Nanobody swaps on the surface of pyrroloquinoline quinone biosynthesis protein D

The nanobody covers a largely helical surface of its target, pyrroloquinoline quinone biosynthesis protein D from Hyphomicrobiales, along with a neighbouring strand and loops. All structures here are models, and every effect on binding comes from calculation rather than experiment.

Target sequence: MRPERITITPQCRPCLPRHVRLRFDDLRGTPIVLAPEKVLWPDEISAAILRLCDGTSSVAEIAAELARTYAAPVEEIETDILAFLQDWSDRLLINVNTDHRVSKARS

Starting nanobody: QVQLVESGGGLVQPGGRLRLSCAASGFPDNNWAAQWYRQSPGTERELVAAISPSGRMTDYGDSVKGRFTISRDNAKTTVYLEMNSLKPEDTATYYCSANRGDERYWGRGTQVTVSS

Predicted complex (target, then binder):
């Protein structure tokens, strides 16, 4: 049974699930994503987003970082990131970590 | 059915410029990333440039940085590659590619030849 769809928002803190790994393929010199029974070949923009999905940075924070990197309006960067992560979440290739620890941690 | 159609290739002298276009059709929205690849006979296909759906994030192969510019016009659903300071080494078939999620599409390619 498929879990209920999660809507990715700027407050979500995305991370790769345990079964999905971002690696560097030394043979081809490119980023590679390893998942059960398949291999994905992200372009460098996609890989840049995924490197920042550490479970502790929100989408808004990732967008701010990439907006500086690309010298672009943060709103448009955030839109690109949300679309990317929504698709990956719908395919179960991204988790969001905004559970009880986040809601109360002061910090 | 998604289709990508490249145009704008041709014969140009070294130091010249060309603009490639890739007209996309069949996507349900503008949430698709795009790339230009090129391939010369006897070589593997290489990434030339990539662009995010909004057009704000771009990346370039090392050999073309500073000379080529990728852009897109979402109102026309078209991706461009502006090629300046062309060199004989840029001679190749140039392919438009696009992806939406896990789905990837390719055009038929357009030939660029840089020669005196």
């Amino acid at each position: 049974m498929r879990p209920e769809r999660i809507t990715i928002t700027p407050q979500c803190r995305p991370c790769l699930p345990r079964h999905v790994r971002l690696r560097f393929d030394d043979l081809r010199g490119t980023p590679i994503v390893l998942a059960p029974e398949k291999v994905l070949w992200p372009d460098e923009i996609s890989a840049a987003i995924l490197r920042l999905c550490d479970g502790t940075s929100s989408v808004a924070e990732i967008a701010a970082e990439l907006a500086r990197t690309y010298a672009a309006p943060v709103e448009e960067i955030e839109t690109d990131i949300l679309a990317f992560l929504q698709d990956w979440s719908d395919r179960l290739l991204i988790n969001v970590n905004t559970d009880h620890r986040v809601s109360k941690a002061r910090s | 059915q998604v289709q990508l159609v490249e145009s704008g290739g041709g014969l140009v002298q070294p130091g010249g410029r060309l603009r490639l276009s890739c007209a996309a059709s069949g996507f349900p929205d503008n949430n698709w990333a795009a790339q230009w690849y090129r391939q010369s006979p006897g070589t593997e296909r290489e990434l030339v440039a990539a662009i995010s759906p909004s057009g704000r994030m771009t990346d370039y192969g090392d050999s073309v940085k500073g000379r080529f510019t990728i852009s897109r016009d979402n109102a026309k659903t078209t991706v461009y590659l502006e090629m300046n300071s062309l060199k004989p080494e840029d001679t190749a078939t140039y392919y438009c590619s696009a992806n939406r999620g896990d789905e990837r599409y390719w055009g038929r390619g357009t030939q660029v030849t840089v020669s005196s």

Numbering runs sequentially along each chain, not by an antibody scheme. Each round alters the reference, the best nanobody so far.

Round 1. What does R100Y do in CDR3, where Arg100 has no steady contact with the target?

Prediction: The variant is expected to be a weaker binder. Tyr100 finds no partner either. Binder Asp59 leaves target Glu44 as binder Leu47 meets it, but the contacts offer no clear explanation.

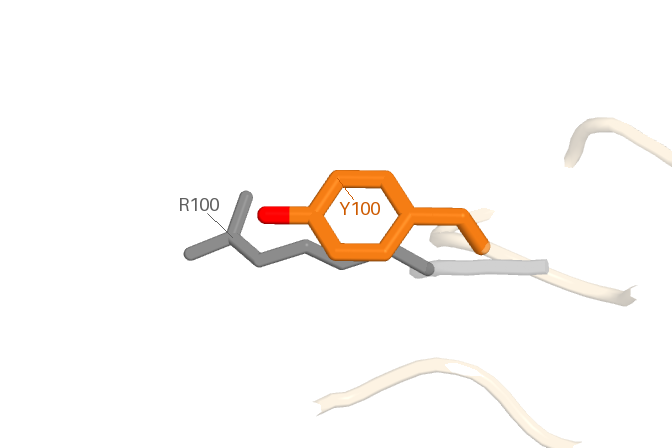
R100Y, with no target residue near enough to draw; close-ups show old side chains gray, new ones orange and target residues blue. In every panel, a dashed line is a polar contact in that particular model; only those that persist from model to model count as bonds in the text.

Round 2. Binder Ser52 in CDR2 hydrogen-bonds to target Asp80, and binder Asp102 in CDR3 rests against target Arg91. How do S52E and D102Y fare?

Prediction: The pair is predicted to be severely damaging. The model cannot place the nanobody reliably, possibly because Glu52 brings negative charge to the target's Asp80.

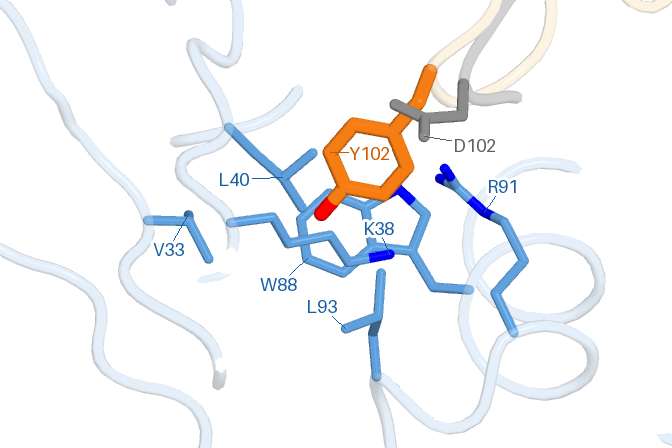
D102Y, overlaid on the reference pose, near target Lys38, Leu40 and Arg91.

Round 3. What if S52E comes with G101S, at a CDR3 glycine that only grazes target Asp87 and Arg91?

Prediction: These swaps are predicted to diminish binding sharply. Again no dependable binding mode emerges, which casts suspicion on the shared Glu52.

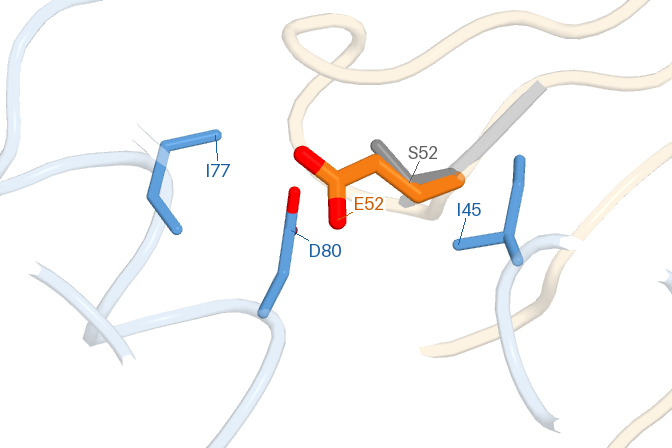
S52E, overlaid on the reference pose, near target Ile45, Ile77 and Asp80.

Round 4. What does G101S do alone, at that same lightly touching glycine?

Prediction: It is predicted to be neutral, and the reference stands. Ser101 hydrogen-bonds to target Asp87 for no net gain. This points to Glu52 as the previous round's problem.

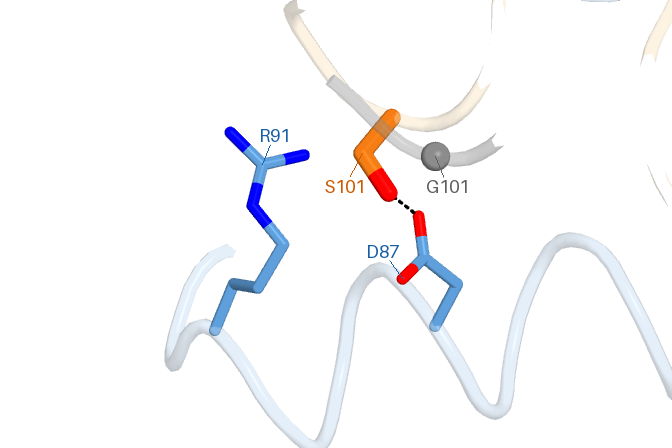
G101S near target Asp87 and Arg91.

Round 5. Binder Pro28 in CDR1 has no lasting contact, and Pro53 in CDR2 just brushes target Asp80. What follows from P28T and P53R?

Prediction: The pair is predicted to boost binding, and both enter the reference. Thr28 stays off the target, while Arg53 lies against target Phe84. Binder Asn31 gains a hydrogen bond to the backbone of target Ala83, and the binder's Gly101 backbone gains one to target Trp88. Arginine's reach may help, though neither swap is tested alone.

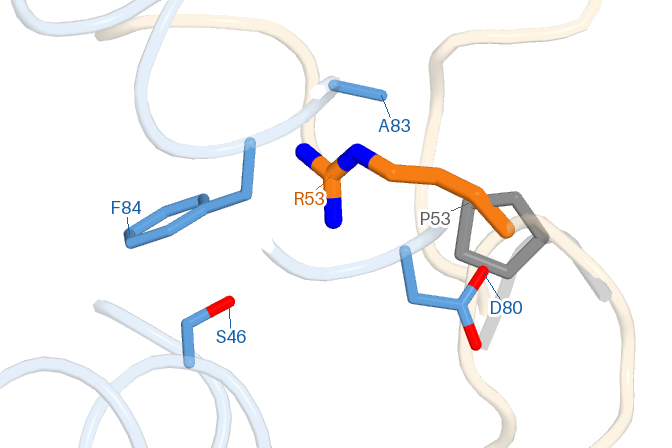
P53R near target Asp80, Ala83 and Phe84.

Round 6. Can N31F and G101A replace the residues making those two hydrogen bonds, to target Ala83 and Trp88?

Prediction: Together they are predicted to be deleterious. Phe31 holds no steady contact, Ala101 meets target Asp87 and Arg91, and binder Arg53 leaves target Phe84. The lost bonds may outweigh the new contacts that binder Trp32 makes.

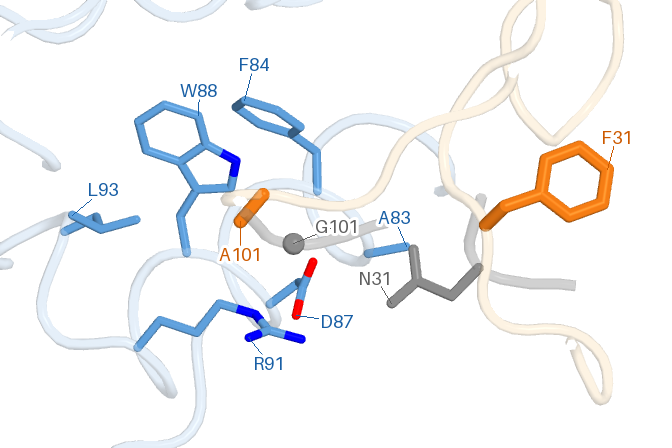
N31F and G101A near target Ala83, Asp87, Trp88 and Arg91.

Round 7. In the binder's CDR3, Gly101 bonds to target Trp88 and Arg104 to the backbone of target Trp41. What about G101W with R104I?

Prediction: A weaker binder is expected. Trp101 rests on target Asp87 and Arg91, and Ile104 on target Trp41, but both hydrogen bonds go. The nanobody shifts, pulling its Asn31 and Arg53 from target Ala83 and Phe84, which may explain the cost.

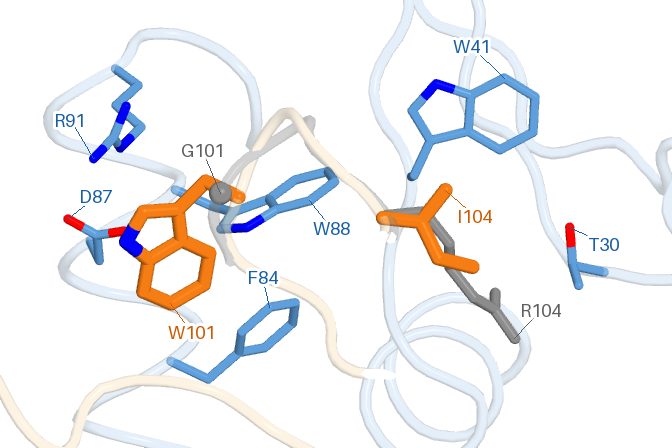
G101W and R104I near target Trp41, Asp87 and Arg91, with the old binder overlaid on the new pose.

Round 8. Binder Ser52 touches target Ile45 and bonds to Asp80, while binder Arg53 lies on target Phe84. How do S52K and R53Y compare?

Prediction: The combination is predicted to be damaging. Lys52 forms a salt bridge with target Asp43 and a hydrogen bond with Ser46, and Tyr53 covers target Asp80, Ala83 and Phe84. These apparently fail to repay the loss of serine's bond and of binder Asn31's hold.

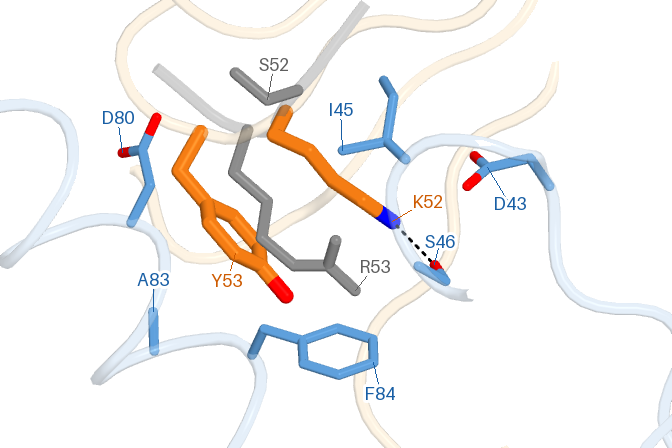
S52K and R53Y near target Asp43, Ser46, Asp80 and Phe84.

Round 9. What happens with S52T and G101F, at the residues bonded to target Asp80 and Trp88 respectively?

Prediction: The swaps are predicted to diminish binding. Thr52 keeps serine's contacts, and Phe101 nestles among target Leu40, Asp87, Trp88 and Arg91. Binder Asn31 again leaves target Ala83, perhaps because the added bulk changes how the loops sit.

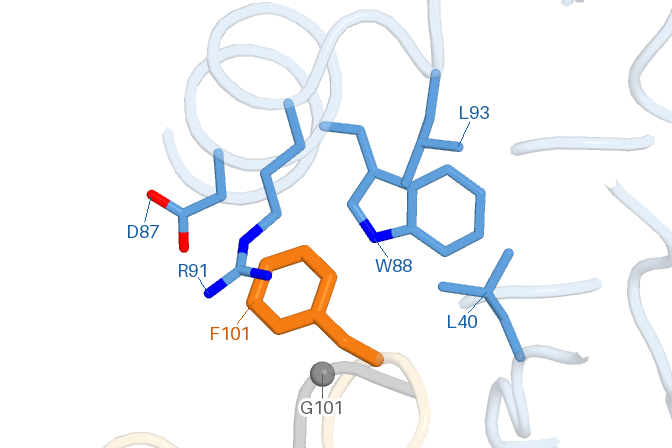
G101F near target Leu40, Trp88 and Arg91, with the old binder overlaid on the new pose.

Round 10. Binder Arg53 touches target Phe84, and binder Arg104 bonds to the backbone of target Trp41. What do R53H and R104L bring?

Prediction: This variant is expected to be a weaker binder. Leu104 touches target Thr30 and Trp41, but His53 has no stable partner. Binder Ser52 and Asn31 lose their bonds to target Asp80 and Ala83, a plausible cause.

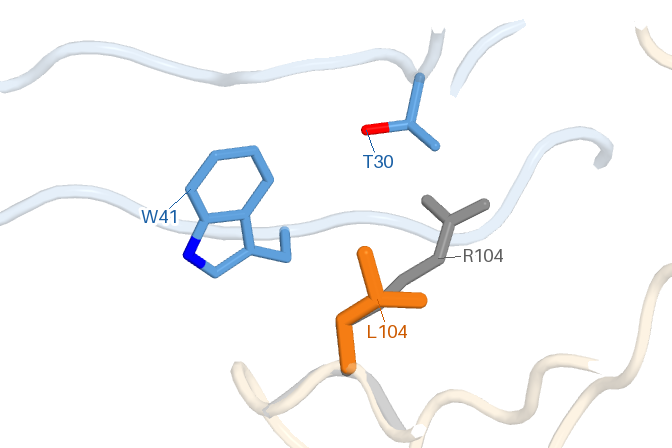
R104L near target Thr30 and Trp41, with the old binder overlaid on the new pose.

Round 11. Binder Ser54 in CDR2 hydrogen-bonds to target Asp80 through both side chain and backbone. What is the effect of S54L?

Prediction: The swap is predicted to be advantageous and joins the reference. Leu54 keeps the backbone bond and lies across target Thr79, Asp80 and Ala83. Binder Arg53 adds a backbone bond to target Asp80 and a salt bridge with Asp87. Covering more of the helix probably outweighs losing the hydroxyl.

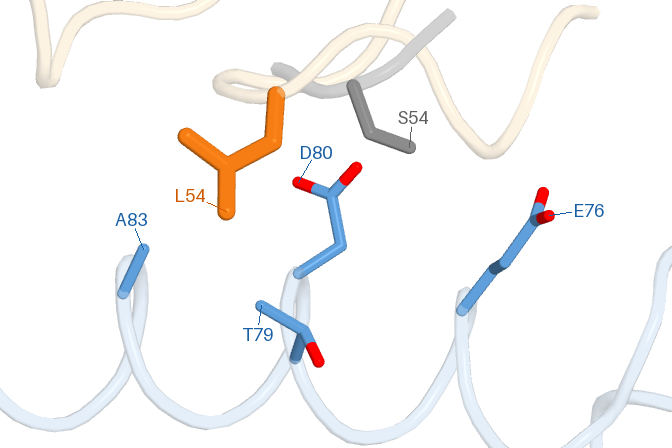
S54L near target Thr79, Asp80 and Ala83.

Round 12. How does S52I fare, replacing the serine that touches target Ile45 and bonds to Asp80?

Prediction: It is predicted to be strongly deleterious. Ile52 touches both residues but its side chain cannot hydrogen-bond, and binder Arg53 loses its bonds to target Asp80 and Asp87. This spot seems to need a small hydroxyl-bearing residue.

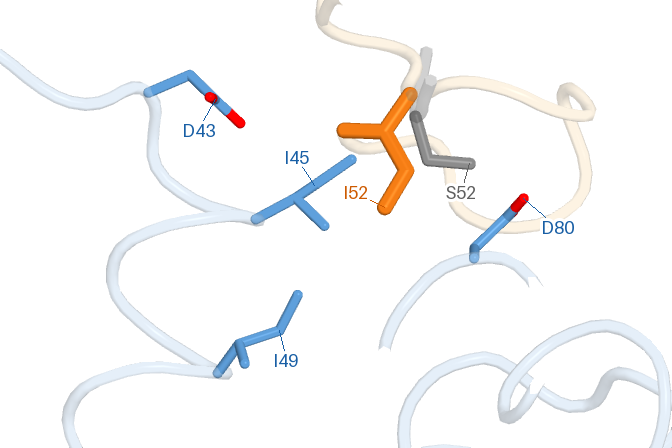
S52I near target Ile45, Ile49 and Asp80.

Round 13. The binder's Gly101 backbone now bonds to target Asp87, while binder Asp102 touches target Leu40 and forms a salt bridge with Lys38. What comes of G101L and D102R?

Prediction: The pair is predicted to be tolerated, with no clear gain, and is not kept. Leu101 contacts target Leu40, Trp88 and Arg91, and Arg102 stays against target Lys38 and Leu40. The new packing may offset the lost salt bridges of binder Asp102 and Arg53.

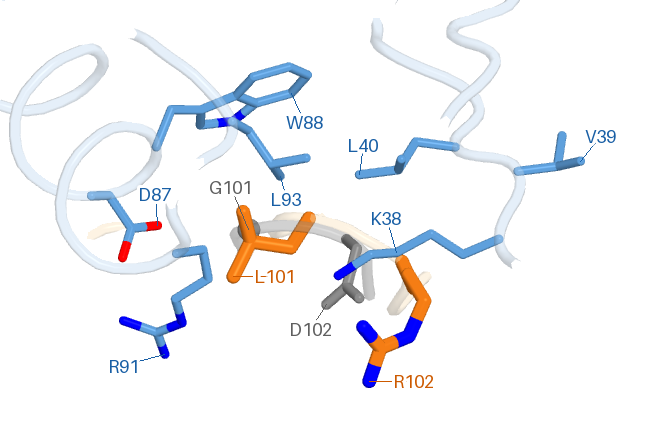
G101L and D102R near target Lys38, Leu40, Trp88 and Arg91.

Round 14. Binder Ser52 and Arg53 both bond to target Asp80, and Arg53 also reaches target Ala83, Phe84 and Asp87. What about S52N with R53Y?

Prediction: A far weaker binder is expected. Its placement is too uncertain to read contacts from. Disturbing two links to target Asp80 at once is a possible reason.

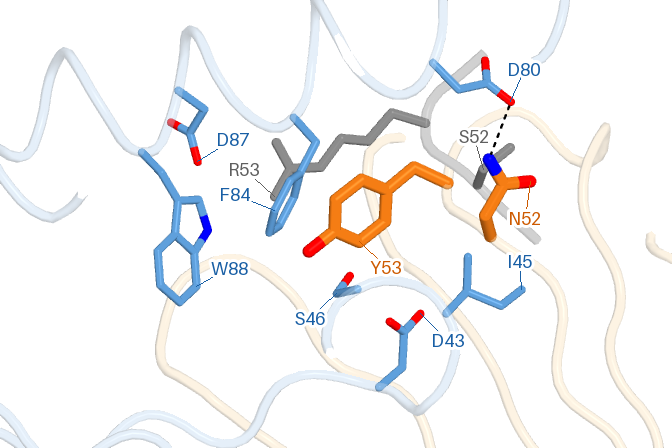
S52N and R53Y near target Ile45, Asp80, Phe84 and Asp87.

Round 15. What does D102I do to the aspartate that touches target Leu40 and pairs with Lys38?

Prediction: The swap is predicted to be neutral, leaving the reference unchanged. Ile102 retains only the contact with target Leu40, suggesting that the salt bridge is dispensable.

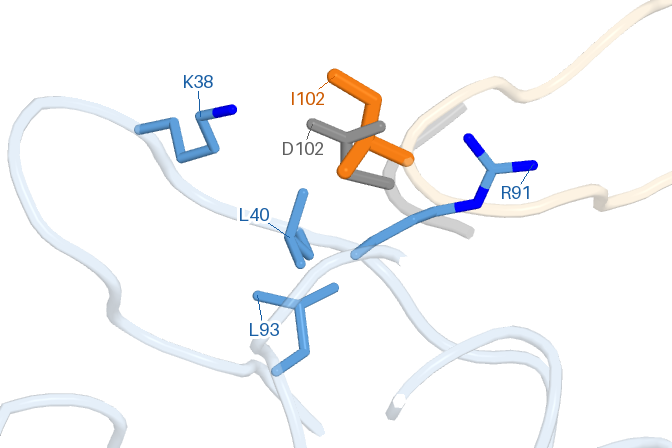
D102I near target Lys38, Leu40 and Arg91.

Round 16. Neither binder Trp32 in CDR1 nor Leu47 in the framework touches the target consistently. What do W32Y and L47R do?

Prediction: The pair is predicted to be beneficial, and both are carried forward. Tyr32 makes no steady contact, Arg47 merely skims target Glu44, and binder Glu103 gains a salt bridge with target Arg91. Positive charge near Glu44 could help, but the contacts leave the cause unsettled.

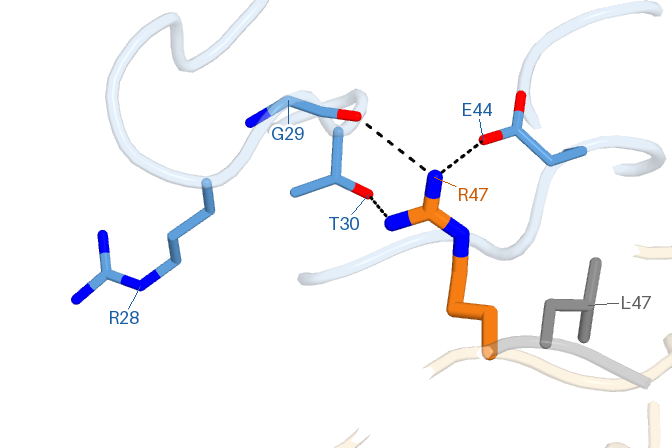
L47R near target Thr30 and Glu44.

Round 17. Binder Leu54 lies on target Thr79 and Asp80, and binder Asn99 in CDR3 bonds to the backbone of target Trp41. How do L54Y and N99W fare?

Prediction: They are predicted to diminish binding greatly. Tyr54 keeps leucine's contacts and adds target Ala83, while Trp99 trades the hydrogen bond for packing on target Leu40 and Trp41. Binder Gly55 loses its backbone bond to target Asp80, and binder Glu103 its salt bridge, so the rings may unsettle both loops.

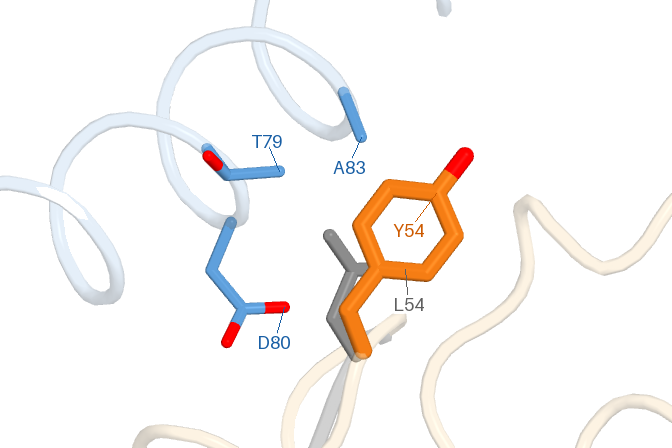
L54Y near target Thr79, Asp80 and Ala83.

Round 18. What if N31D and L54V replace the residues holding target Ala83 and, respectively, Thr79 and Asp80?

Prediction: The pair is predicted to be highly damaging. Val54 preserves leucine's contacts, but Asp31 has no steady partner, and binder Gly55 and Asn99 lose their hydrogen bonds. Aspartate's side chain cannot donate to the target's Ala83 backbone and may be repelled by its Asp87.

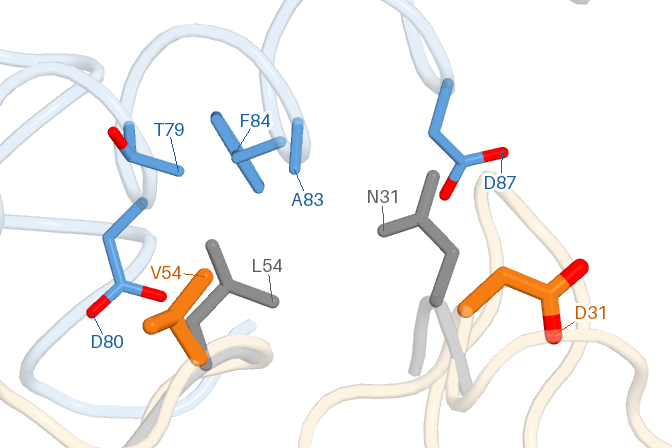
N31D and L54V near target Thr79, Ala83 and Asp87.

Round 19. With binder Arg47 skimming target Glu44 and binder Leu54 on target Thr79 and Asp80, what do R47N and L54N change?

Prediction: The result is expected to be a weaker binder. Asn47 touches target Glu44, and Asn54 hydrogen-bonds to target Asp80 without leucine's packing. The nanobody shifts and its Asn31 leaves target Ala83, so lost contact along that helix may be responsible.

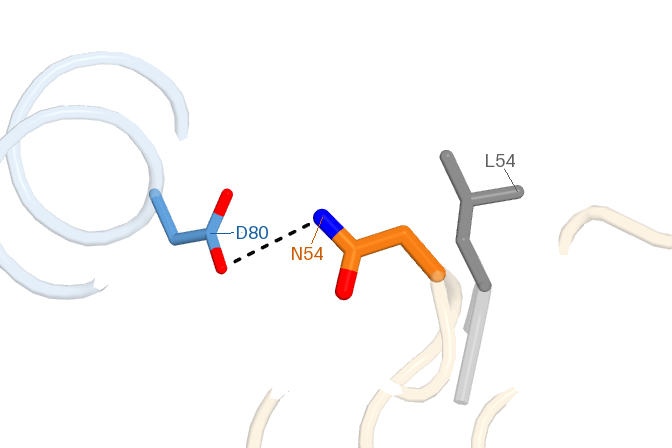
L54N near target Asp80, with the old binder overlaid on the new pose.

The best design overall is the reference from round 16, carrying P28T, W32Y, L47R, P53R and S54L. Its interface is modelled with confidence, and it is expected to be a much stronger binder than the start.

Final nanobody: QVQLVESGGGLVQPGGRLRLSCAASGFTDNNYAAQWYRQSPGTERERVAAISRLGRMTDYGDSVKGRFTISRDNAKTTVYLEMNSLKPEDTATYYCSANRGDERYWGRGTQVTVSS

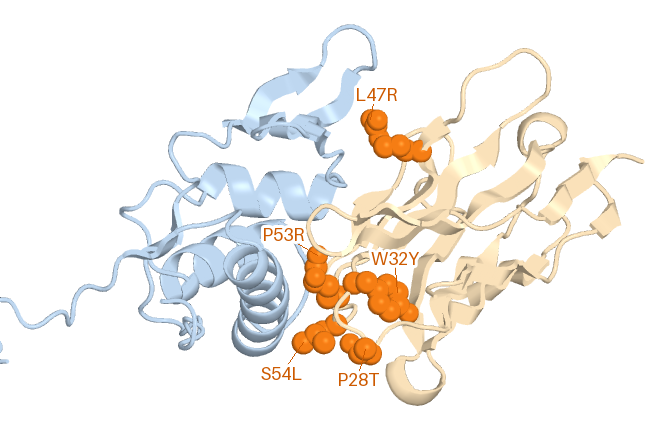
The final complex, with the target pale blue, the binder pale orange and changed side chains as orange spheres.

The predictions favor a CDR2 built around target Asp80, which takes hydrogen bonds from binder Ser52 and the backbone of residues 53 to 56. They favor a small hydroxyl at binder position 52, a long positive side chain at 53 reaching target Phe84 and Asp87, and leucine at 54 against target Thr79. Alongside, binder Arg56 pairs with target Glu76, and binder Met57 covers target Ile45, Tyr70 and Ile77, though neither is varied.

The favored designs also keep binder Asn31 and Asn99, whose amides bond to the target backbone at Ala83 and Trp41. Binder positions 101 and 102 appear more forgiving. The predictions argue against acidic or bulky hydrophobic residues at position 52, and against adding packing at the expense of the hydrogen bonds along the target's Asp80 helix.